# Fitting an antibody Fv to an anti-sigma factor antagonist

The site on this target, an anti-sigma factor antagonist from Verrucomicrobiota, poses a problem of mixed chemistry. Its helices present leucines and a phenylalanine alongside serine, threonine, glutamine and lysine. A binder has to cover nonpolar surface without stranding the polar groups that it takes away from water. All structures and changes in binding described here come from computation, not experiment.

Target sequence: MKIEHDGTNLRVSEIGELNAVNASQFRDEVRAAMPRTPTSIEIDLTDTKFVDSSGLGALFALYKAANHSRDGVTLRLLNPRPPIQQLFELTQLHQLYEIARR

Starting Fv: VH: QVHLEESGGGLVKPGGSLRLSCVASGFTFDDYDMSWIRQAPGKGLEWLSYISYDGFLKSNADSMKGRFTISRDNARSSLYLQVHSLRVEDTAVYYCARLVIRKDGPSVFFDHWGQGTLVTVSS VL: QSALTQPPSASGTPGQRVTISCSGSSSNIGFYSVHWYQQLPGTAPKLLIYSNNKRPSGVPDRFSGSRSGTSASLAISGLRSEDEADYYCAAFEIFLLGHVFGTGTKVTVL

Predicted starting complex, target first:
Amino acid sequence: MKIEHDGTNLRVSEIGELNAVNASQFRDEVRAAMPRTPTSIEIDLTDTKFVDSSGLGALFALYKAANHSRDGVTLRLLNPRPPIQQLFELTQLHQLYEIARR
Amino acid sequence: QVHLEESGGGLVKPGGSLRLSCVASGFTFDDYDMSWIRQAPGKGLEWLSYISYDGFLKSNADSMKGRFTISRDNARSSLYLQVHSLRVEDTAVYYCARLVIRKDGPSVFFDHWGQGTLVTVSS
Amino acid sequence: QSALTQPPSASGTPGQRVTISCSGSSSNIGFYSVHWYQQLPGTAPKLLIYSNNKRPSGVPDRFSGSRSGTSASLAISGLRSEDEADYYCAAFEIFLLGHVFGTGTKVTVL
């Protein structure tokens, strides 16, 4: 997992899986790296082969943390593979995160 | 018009297995996600399992702990629950239900239920 | 396994208003809409209220629902003897990729 800053914009990439083994670590590392007033948070799922309920819970917790004291943060999930896209549609997480291709 | 009919219940000994079936009619079955729900005698409703319209996405309640397999046959408009290693506490009426997913809300709910099939686990 | 919390019973006389509470958490009611199911004695559950406050066709307007925060409420106005049933709230739970039901409320018409 790689975390990059561009001002108040945060990008997280090189996520192979997001599951019960690593969901808490993902959540805690991204939260710790979050700017005080983030403009955007992008989670790049290009390399992501698998997401389970623990991973989805981490994305939900991150959404809550990013919006705790402020509206207007742009949250994006980049390049989800078709099975992961279907999971976002079931859970309606695409209403909290913008789904995008780059 | 929409109809769901469960079958395959009955009396079984502890440790036994059953295959429950749900036959759908009055709608395009392969457009809809489905679930199984059970209700033990005198108890509340308990969600058990979910399967997506295409069968690729599945989830299970912890109470089933790998003892059962949800599946569907869209060509036969049929939903299945294979239950293994049955215990007395698995005695319940088992329902199949059709899911609706709505973007406004967000909203995921059961709009139609079958009549249920009774599973009794007893020595 | 978690459940949404409901009072075990509620009662009223014909014509009264009865309310049923439903309490959950941020991962279910706090994000997902709440739905209500009616179960008449000896029958399967039936959808009563969906998406917090919407009625399917055939459900009288004396049934209403609301959601606020991590809680929801079902109200039955103009209580009738045919309303004597069990009532369950439900919501999707992201940590299960599935549903949680409320503990159920038995409504008695006195």

Numbering runs sequentially along each chain and follows no antibody scheme. Binder residues are marked VH or VL, and unmarked residues belong to the target.

At the start, VL CDR-L1 and CDR-L3 cover L56, F60, L87, L90, T91 and L96. VH CDR-H2 meets Q86, L87 and L90, while CDR-H3 reaches Q92, in a target loop, and nearby Q95. Each variant is made from the best design so far and compared with it.

## VH I101→E and VH D104→G

Predicted affinity falls sharply with these two CDR-H3 changes. VH I101 rests against L90 and Q92 in the starting design, whereas VH D104 has no consistent partner. The variant cannot be placed reliably on the target. A carboxylate beside a leucine could be costly to bury, and glycine could loosen the loop, but the two effects cannot be separated. Neither change is kept.

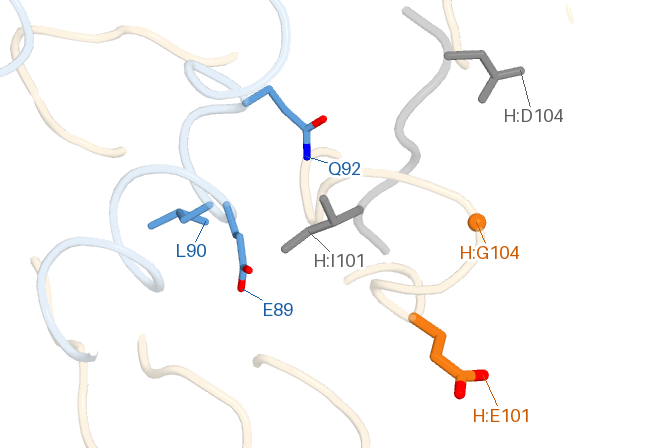
VH I101→E and VH D104→G near target E89, L90 and Q92, with the variant laid onto the earlier pose and, as in all close-ups, old side chains gray, new ones orange and target residues blue. Dashes in these pictures mark polar contacts in a single prediction; the description keeps to bonds found in a majority of the models.

## VH Y53→N and VL Y32→F

Computed binding goes down a long way. VH Y53, in CDR-H2, only grazes Q86, but VL Y32, in CDR-L1, lies against T91 and hydrogen-bonds to its backbone. Phenylalanine keeps the ring and lacks the hydroxyl, so losing that bond is a plausible cause. The variant has no dependable pose, however, and the VH change may contribute. Both tyrosines stay.

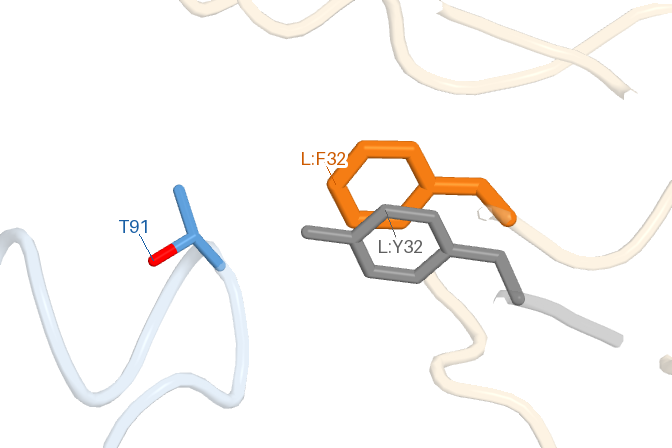
VL Y32→F beside target T91.

## VH V108→I

With this single CDR-H3 change, predicted affinity rises. VH V108 just brushes L90, and the isoleucine, larger by one carbon, brushes both L90 and Q92. Elsewhere, VL S27 settles against F60 and VL F92 loses its packing on T91. The extra bulk may fill space at the edge of the interface or steady the loop, though such light contacts do not fully explain the gain. This becomes the best design so far.

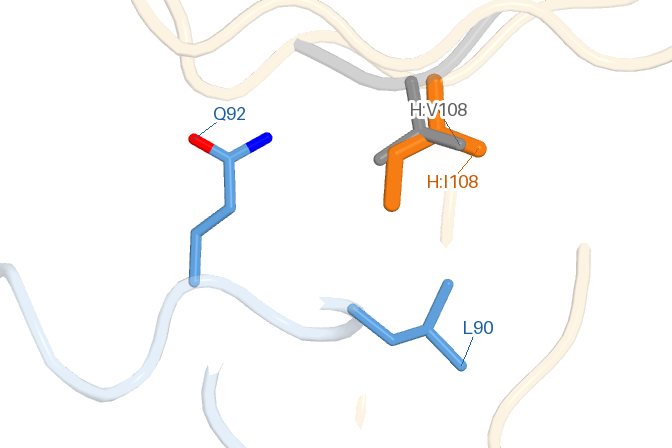
VH V108→I with target L90 and Q92.

## VH P106→L and VL L96→Q

This pair brings a large fall in predicted affinity. In the best design so far, VH P106 sits against Q92 and Q95, and VL L96, in CDR-L3, makes only glancing contact with S53. No reliable binding geometry emerges for the variant. Proline restricts the backbone, so replacing it may disturb the shape of CDR-H3, but the new VL glutamine could also be responsible. Both changes are dropped.

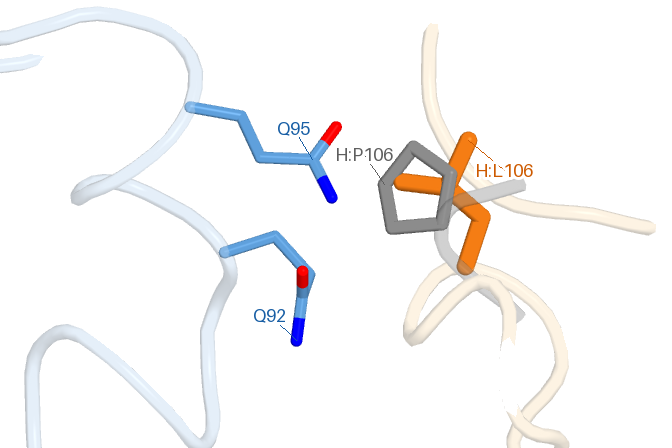
VH P106→L next to target Q92 and Q95.

## VH R102→H and VH I108→Q

Computed binding stays about level. VH H102 keeps the arginine's hydrogen bond to Q92, which uses the binder's backbone and so needs no particular side chain. VH Q108 replaces the isoleucine's faint contacts with hydrogen bonds to Q92 and the backbone of L90.

Around them, VH I101 packs against Q92, the VH S107 backbone bonds to it, and VL F92 regains T91. Meanwhile VL S27 loses its packing on F60, VL L97 its packing on L87, and VL F95 its backbone bond to S53. The gains and losses seem to cancel, so new hydrogen bonds need not mean tighter predicted binding. VH R102 and VH I108 remain.

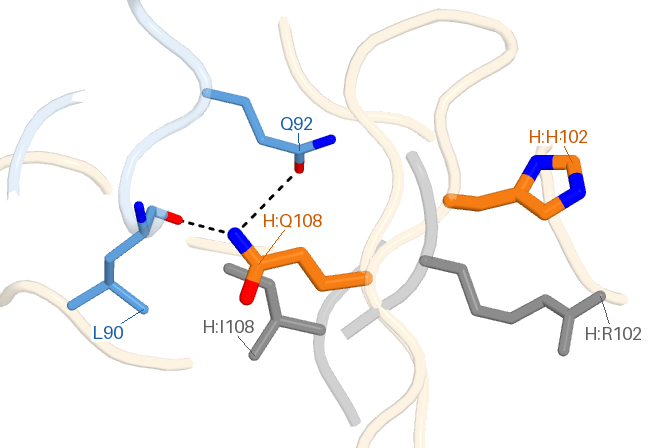
VH I108→Q and VH R102→H with target L90 and Q92.

## VL S27→G

Predicted affinity is essentially unchanged. VL S27, in CDR-L1, leans on F60, and glycine scarcely reaches it. VL F95 picks up packing on F60 but loses its backbone bond to S53, and VL L97 loses its packing on L90. The serine's contact appears dispensable, perhaps because another residue can cover the same ring. The glycine is not adopted.

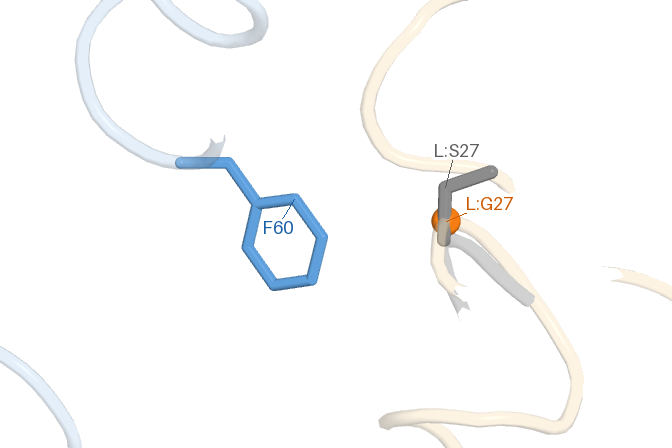
VL S27→G beside target F60.

## VH F56→Y and VL Y32→L

Here computed binding goes down steeply. VH F56, in CDR-H2, rests on P83, and tyrosine adds a hydroxyl to that ring. Leucine at VL 32 removes both the ring that meets T91 and the hydroxyl available to its backbone. The resulting pose is too uncertain to read. This heavy loss echoes the one involving VL Y32→F and suggests that the tyrosine matters, although each replacement comes with a VH change. The pair is set aside.

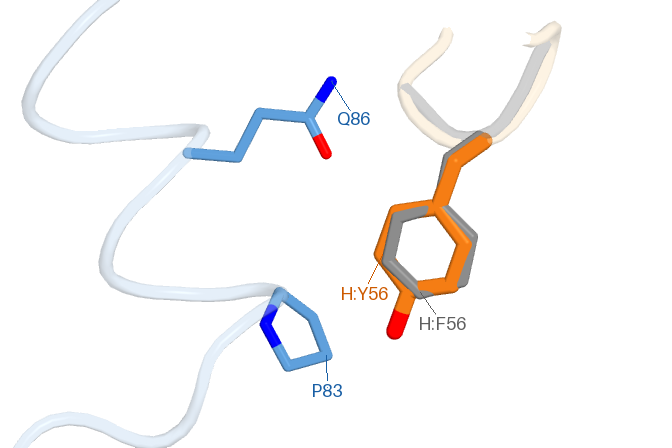
VH F56→Y near target P83 and Q86, with the variant laid onto the earlier pose.

## VH L57→E and VL F31→L

A steep fall in predicted affinity follows, and the variant finds no trustworthy pose. VH L57, in CDR-H2, normally spans Q86, L87 and L90, while VL F31, in CDR-L1, covers F60 and L96. Glutamate would put a charge against leucines, and the smaller VL side chain would give up aromatic contact with F60. Either could account for the loss, and neither is carried forward.

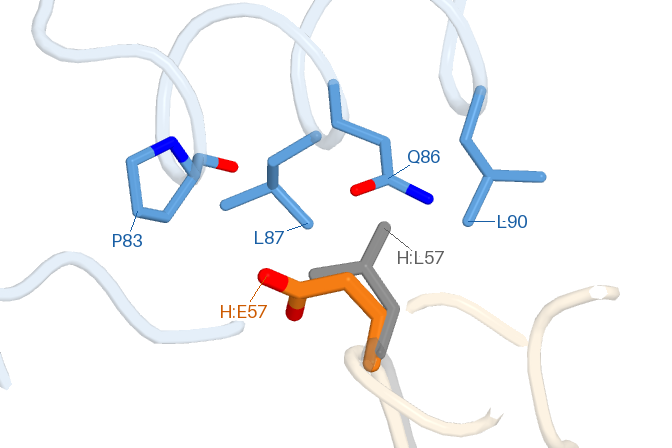
VH L57→E among target P83, Q86, L87 and L90, with the variant laid onto the earlier pose.

## VH S52→K and VH S107→Y

Computed binding goes down. VH S52, in CDR-H2, by now has only slight contact with Q86, and the lysine reaches out to form a salt bridge with E89. VH S107, in CDR-H3, skims Q92, but the tyrosine finds no lasting partner.

VH I108 gains packing on Q92 and VL F92 on T91. However, the hydrogen bonds from VH D54 to Q86 and from VL S26 to K64 disappear, as does the packing of VH L57 on L87. The larger side chains may shift the binder at a cost that the salt bridge does not repay. Both serines are retained.

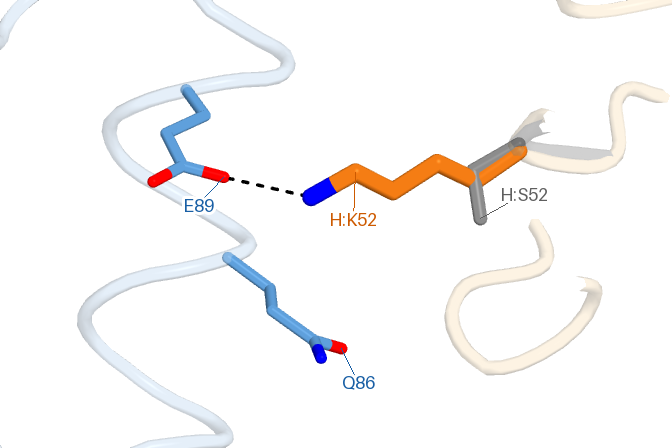
VH S52→K with target Q86 and E89, with the old binder laid onto the new pose.

## VL I94→L and VL L97→I

Predicted affinity rises when these CDR-L3 residues trade identities. VL I94 contacts L56 and F60, and leucine holds both while adding T91. At VL 97, contacts with L87 and L90 give way to contacts with S53, L56 and L87. VL F92 also recovers T91, while VL S27 eases off F60.

Leucine and isoleucine have the same size and differ in where they branch, so the gain probably reflects a better fit to the helical surface. Neither change can be credited alone, and both enter the best design so far.

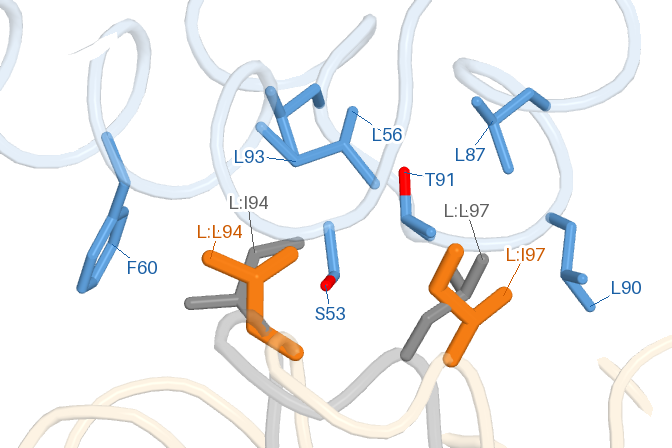
VL L97→I and VL I94→L among target S53, L56, F60, L87, L90, T91 and L93.

## VH I101→V and VL L94→R

With these changes, computed binding goes down drastically. VH I101 is now only in light contact with L90 and Q92, and valine trims it by one carbon. VL L94 sits against L56, F60 and T91, where arginine would bring a long, charged side chain into largely nonpolar surroundings. That looks the likelier cause, but the changes come together and yield no credible pose. Both are discarded.

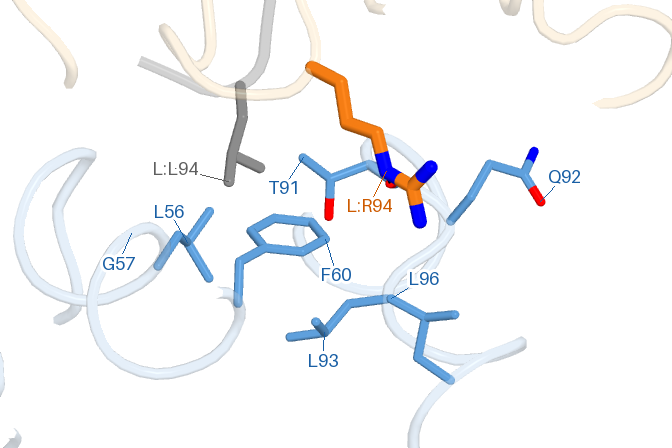
VL L94→R with target L56, G57, F60, T91, Q92, L93 and L96.

## VL L94→N

Predicted affinity falls a long way on this change alone. Of the leucine's contacts with L56, F60 and T91, asparagine keeps only F60, and neighboring VL F95 loses its packing on G57. Asparagine is roughly leucine-shaped but ends in a polar amide, so the position appears to need hydrophobic character. That reading also fits the serviceable isoleucine and the loss seen with the arginine variant. VL L94 stays.

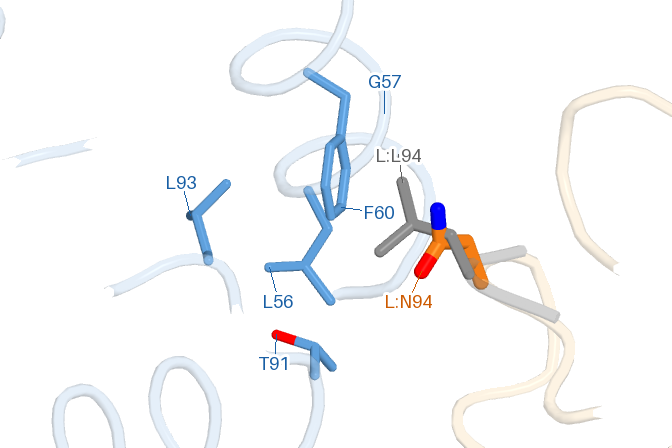
VL L94→N with target L56, G57, F60, T91 and L93.

## VL S27→N and VL F95→L

Computed binding goes up. VL S27 is by now barely in reach of F60, and the longer asparagine packs against it. VL L95, in CDR-L3, keeps the backbone hydrogen bond to S53 but gives up the phenylalanine's contact with G57. Better coverage of F60 may help, or a smaller side chain may sit more easily by the helix. The pairing leaves this unresolved, and both changes join the best design so far.

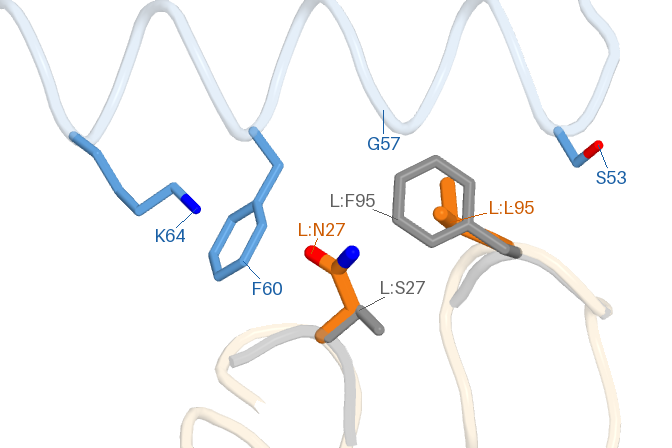
VL F95→L and VL S27→N with target S53, G57, F60 and K64.

## VH V100→I

There is no appreciable change in predicted affinity. Neither valine nor isoleucine at this CDR-H3 position makes steady contact with the target, so the added carbon presumably has nothing there to cover. The valine is kept.

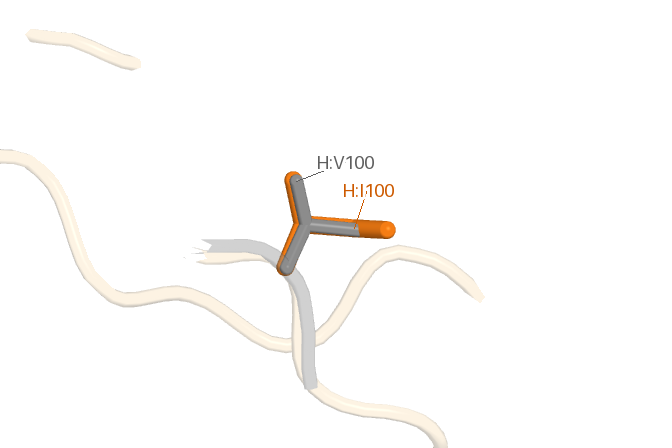
VH V100→I, with no target residue close enough to be drawn.

## VH D54→N and VH G105→E

Computed binding holds roughly steady. VH N54, in CDR-H2, hydrogen-bonds to Q86 as the aspartate does, suggesting that this contact needs no charge. VH G105, in CDR-H3, has no regular partner, while the glutamate bonds to Q95 through its own backbone. VH S52 regains its starting bond to Q86 and VL Y32 packs against Q92, but VL S26 loses its bond to K64. The exchange brings no clear benefit and is not carried forward.

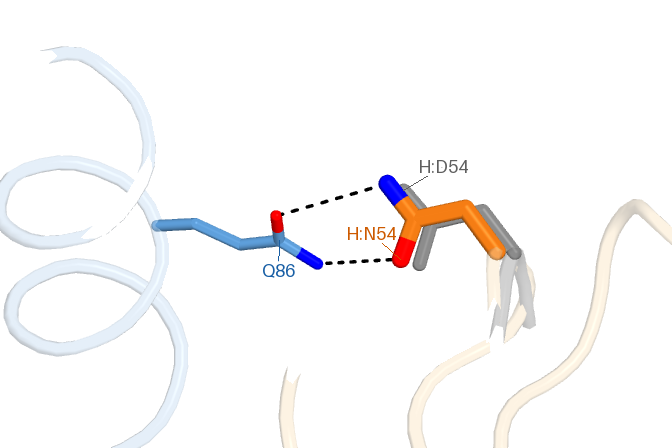
VH D54→N beside target Q86.

## The best design overall

The best design carries VH V108→I with VL S27→N, VL I94→L, VL F95→L and VL L97→I. Its predicted affinity is far higher than that of the starting Fv, and its interface is modelled with confidence.

Final Fv: VH: QVHLEESGGGLVKPGGSLRLSCVASGFTFDDYDMSWIRQAPGKGLEWLSYISYDGFLKSNADSMKGRFTISRDNARSSLYLQVHSLRVEDTAVYYCARLVIRKDGPSIFFDHWGQGTLVTVSS VL: QSALTQPPSASGTPGQRVTISCSGSSNNIGFYSVHWYQQLPGTAPKLLIYSNNKRPSGVPDRFSGSRSGTSASLAISGLRSEDEADYYCAAFELLLIGHVFGTGTKVTVL

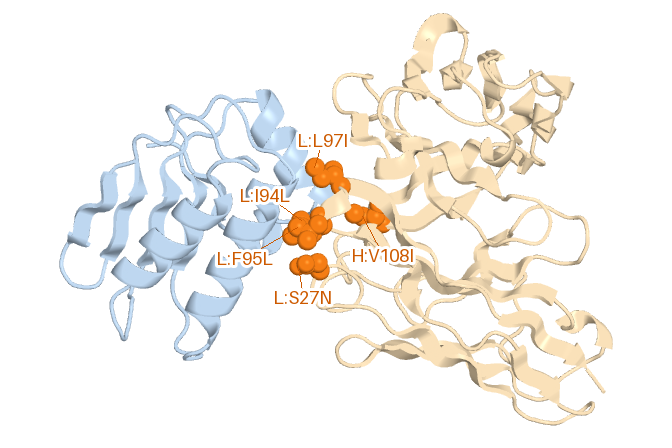
The whole final complex, with the target pale blue, the binder pale orange and the side chains that differ from the start shown as orange spheres.

## What this target wants from a binder

The predictions favor closely fitted hydrophobic side chains over L56, F60, L87, L90 and T91. The clearest case is VL 94, where leucine or isoleucine serves and asparagine is heavily penalized. VL F31, VL F92, VL I97, VH Y50 and VH L57 supply much of the remaining cover. Isoleucine is preferred to valine at VH 108, and VL N27 with VL L95 is favored as a pair.

Around this core, the modelled hydrogen bonds join VL Y32 to the T91 backbone, VH 54 (aspartate or asparagine) to Q86, and VL S26 to K64. The backbones of VL L95 and VH K103 bond to S53 and Q95, respectively. VL Y32 and VH P106, which rests on Q92, look worth preserving, though that evidence comes only from paired changes.

The predictions argue against polar side chains at VL 94 and, less directly, against charges at VH 57 and VH 101. They also give no reward to the variants that add hydrogen bonds or a salt bridge while shedding contacts elsewhere. What they favor is modest adjustment of side-chain size and branching at positions that already face the target.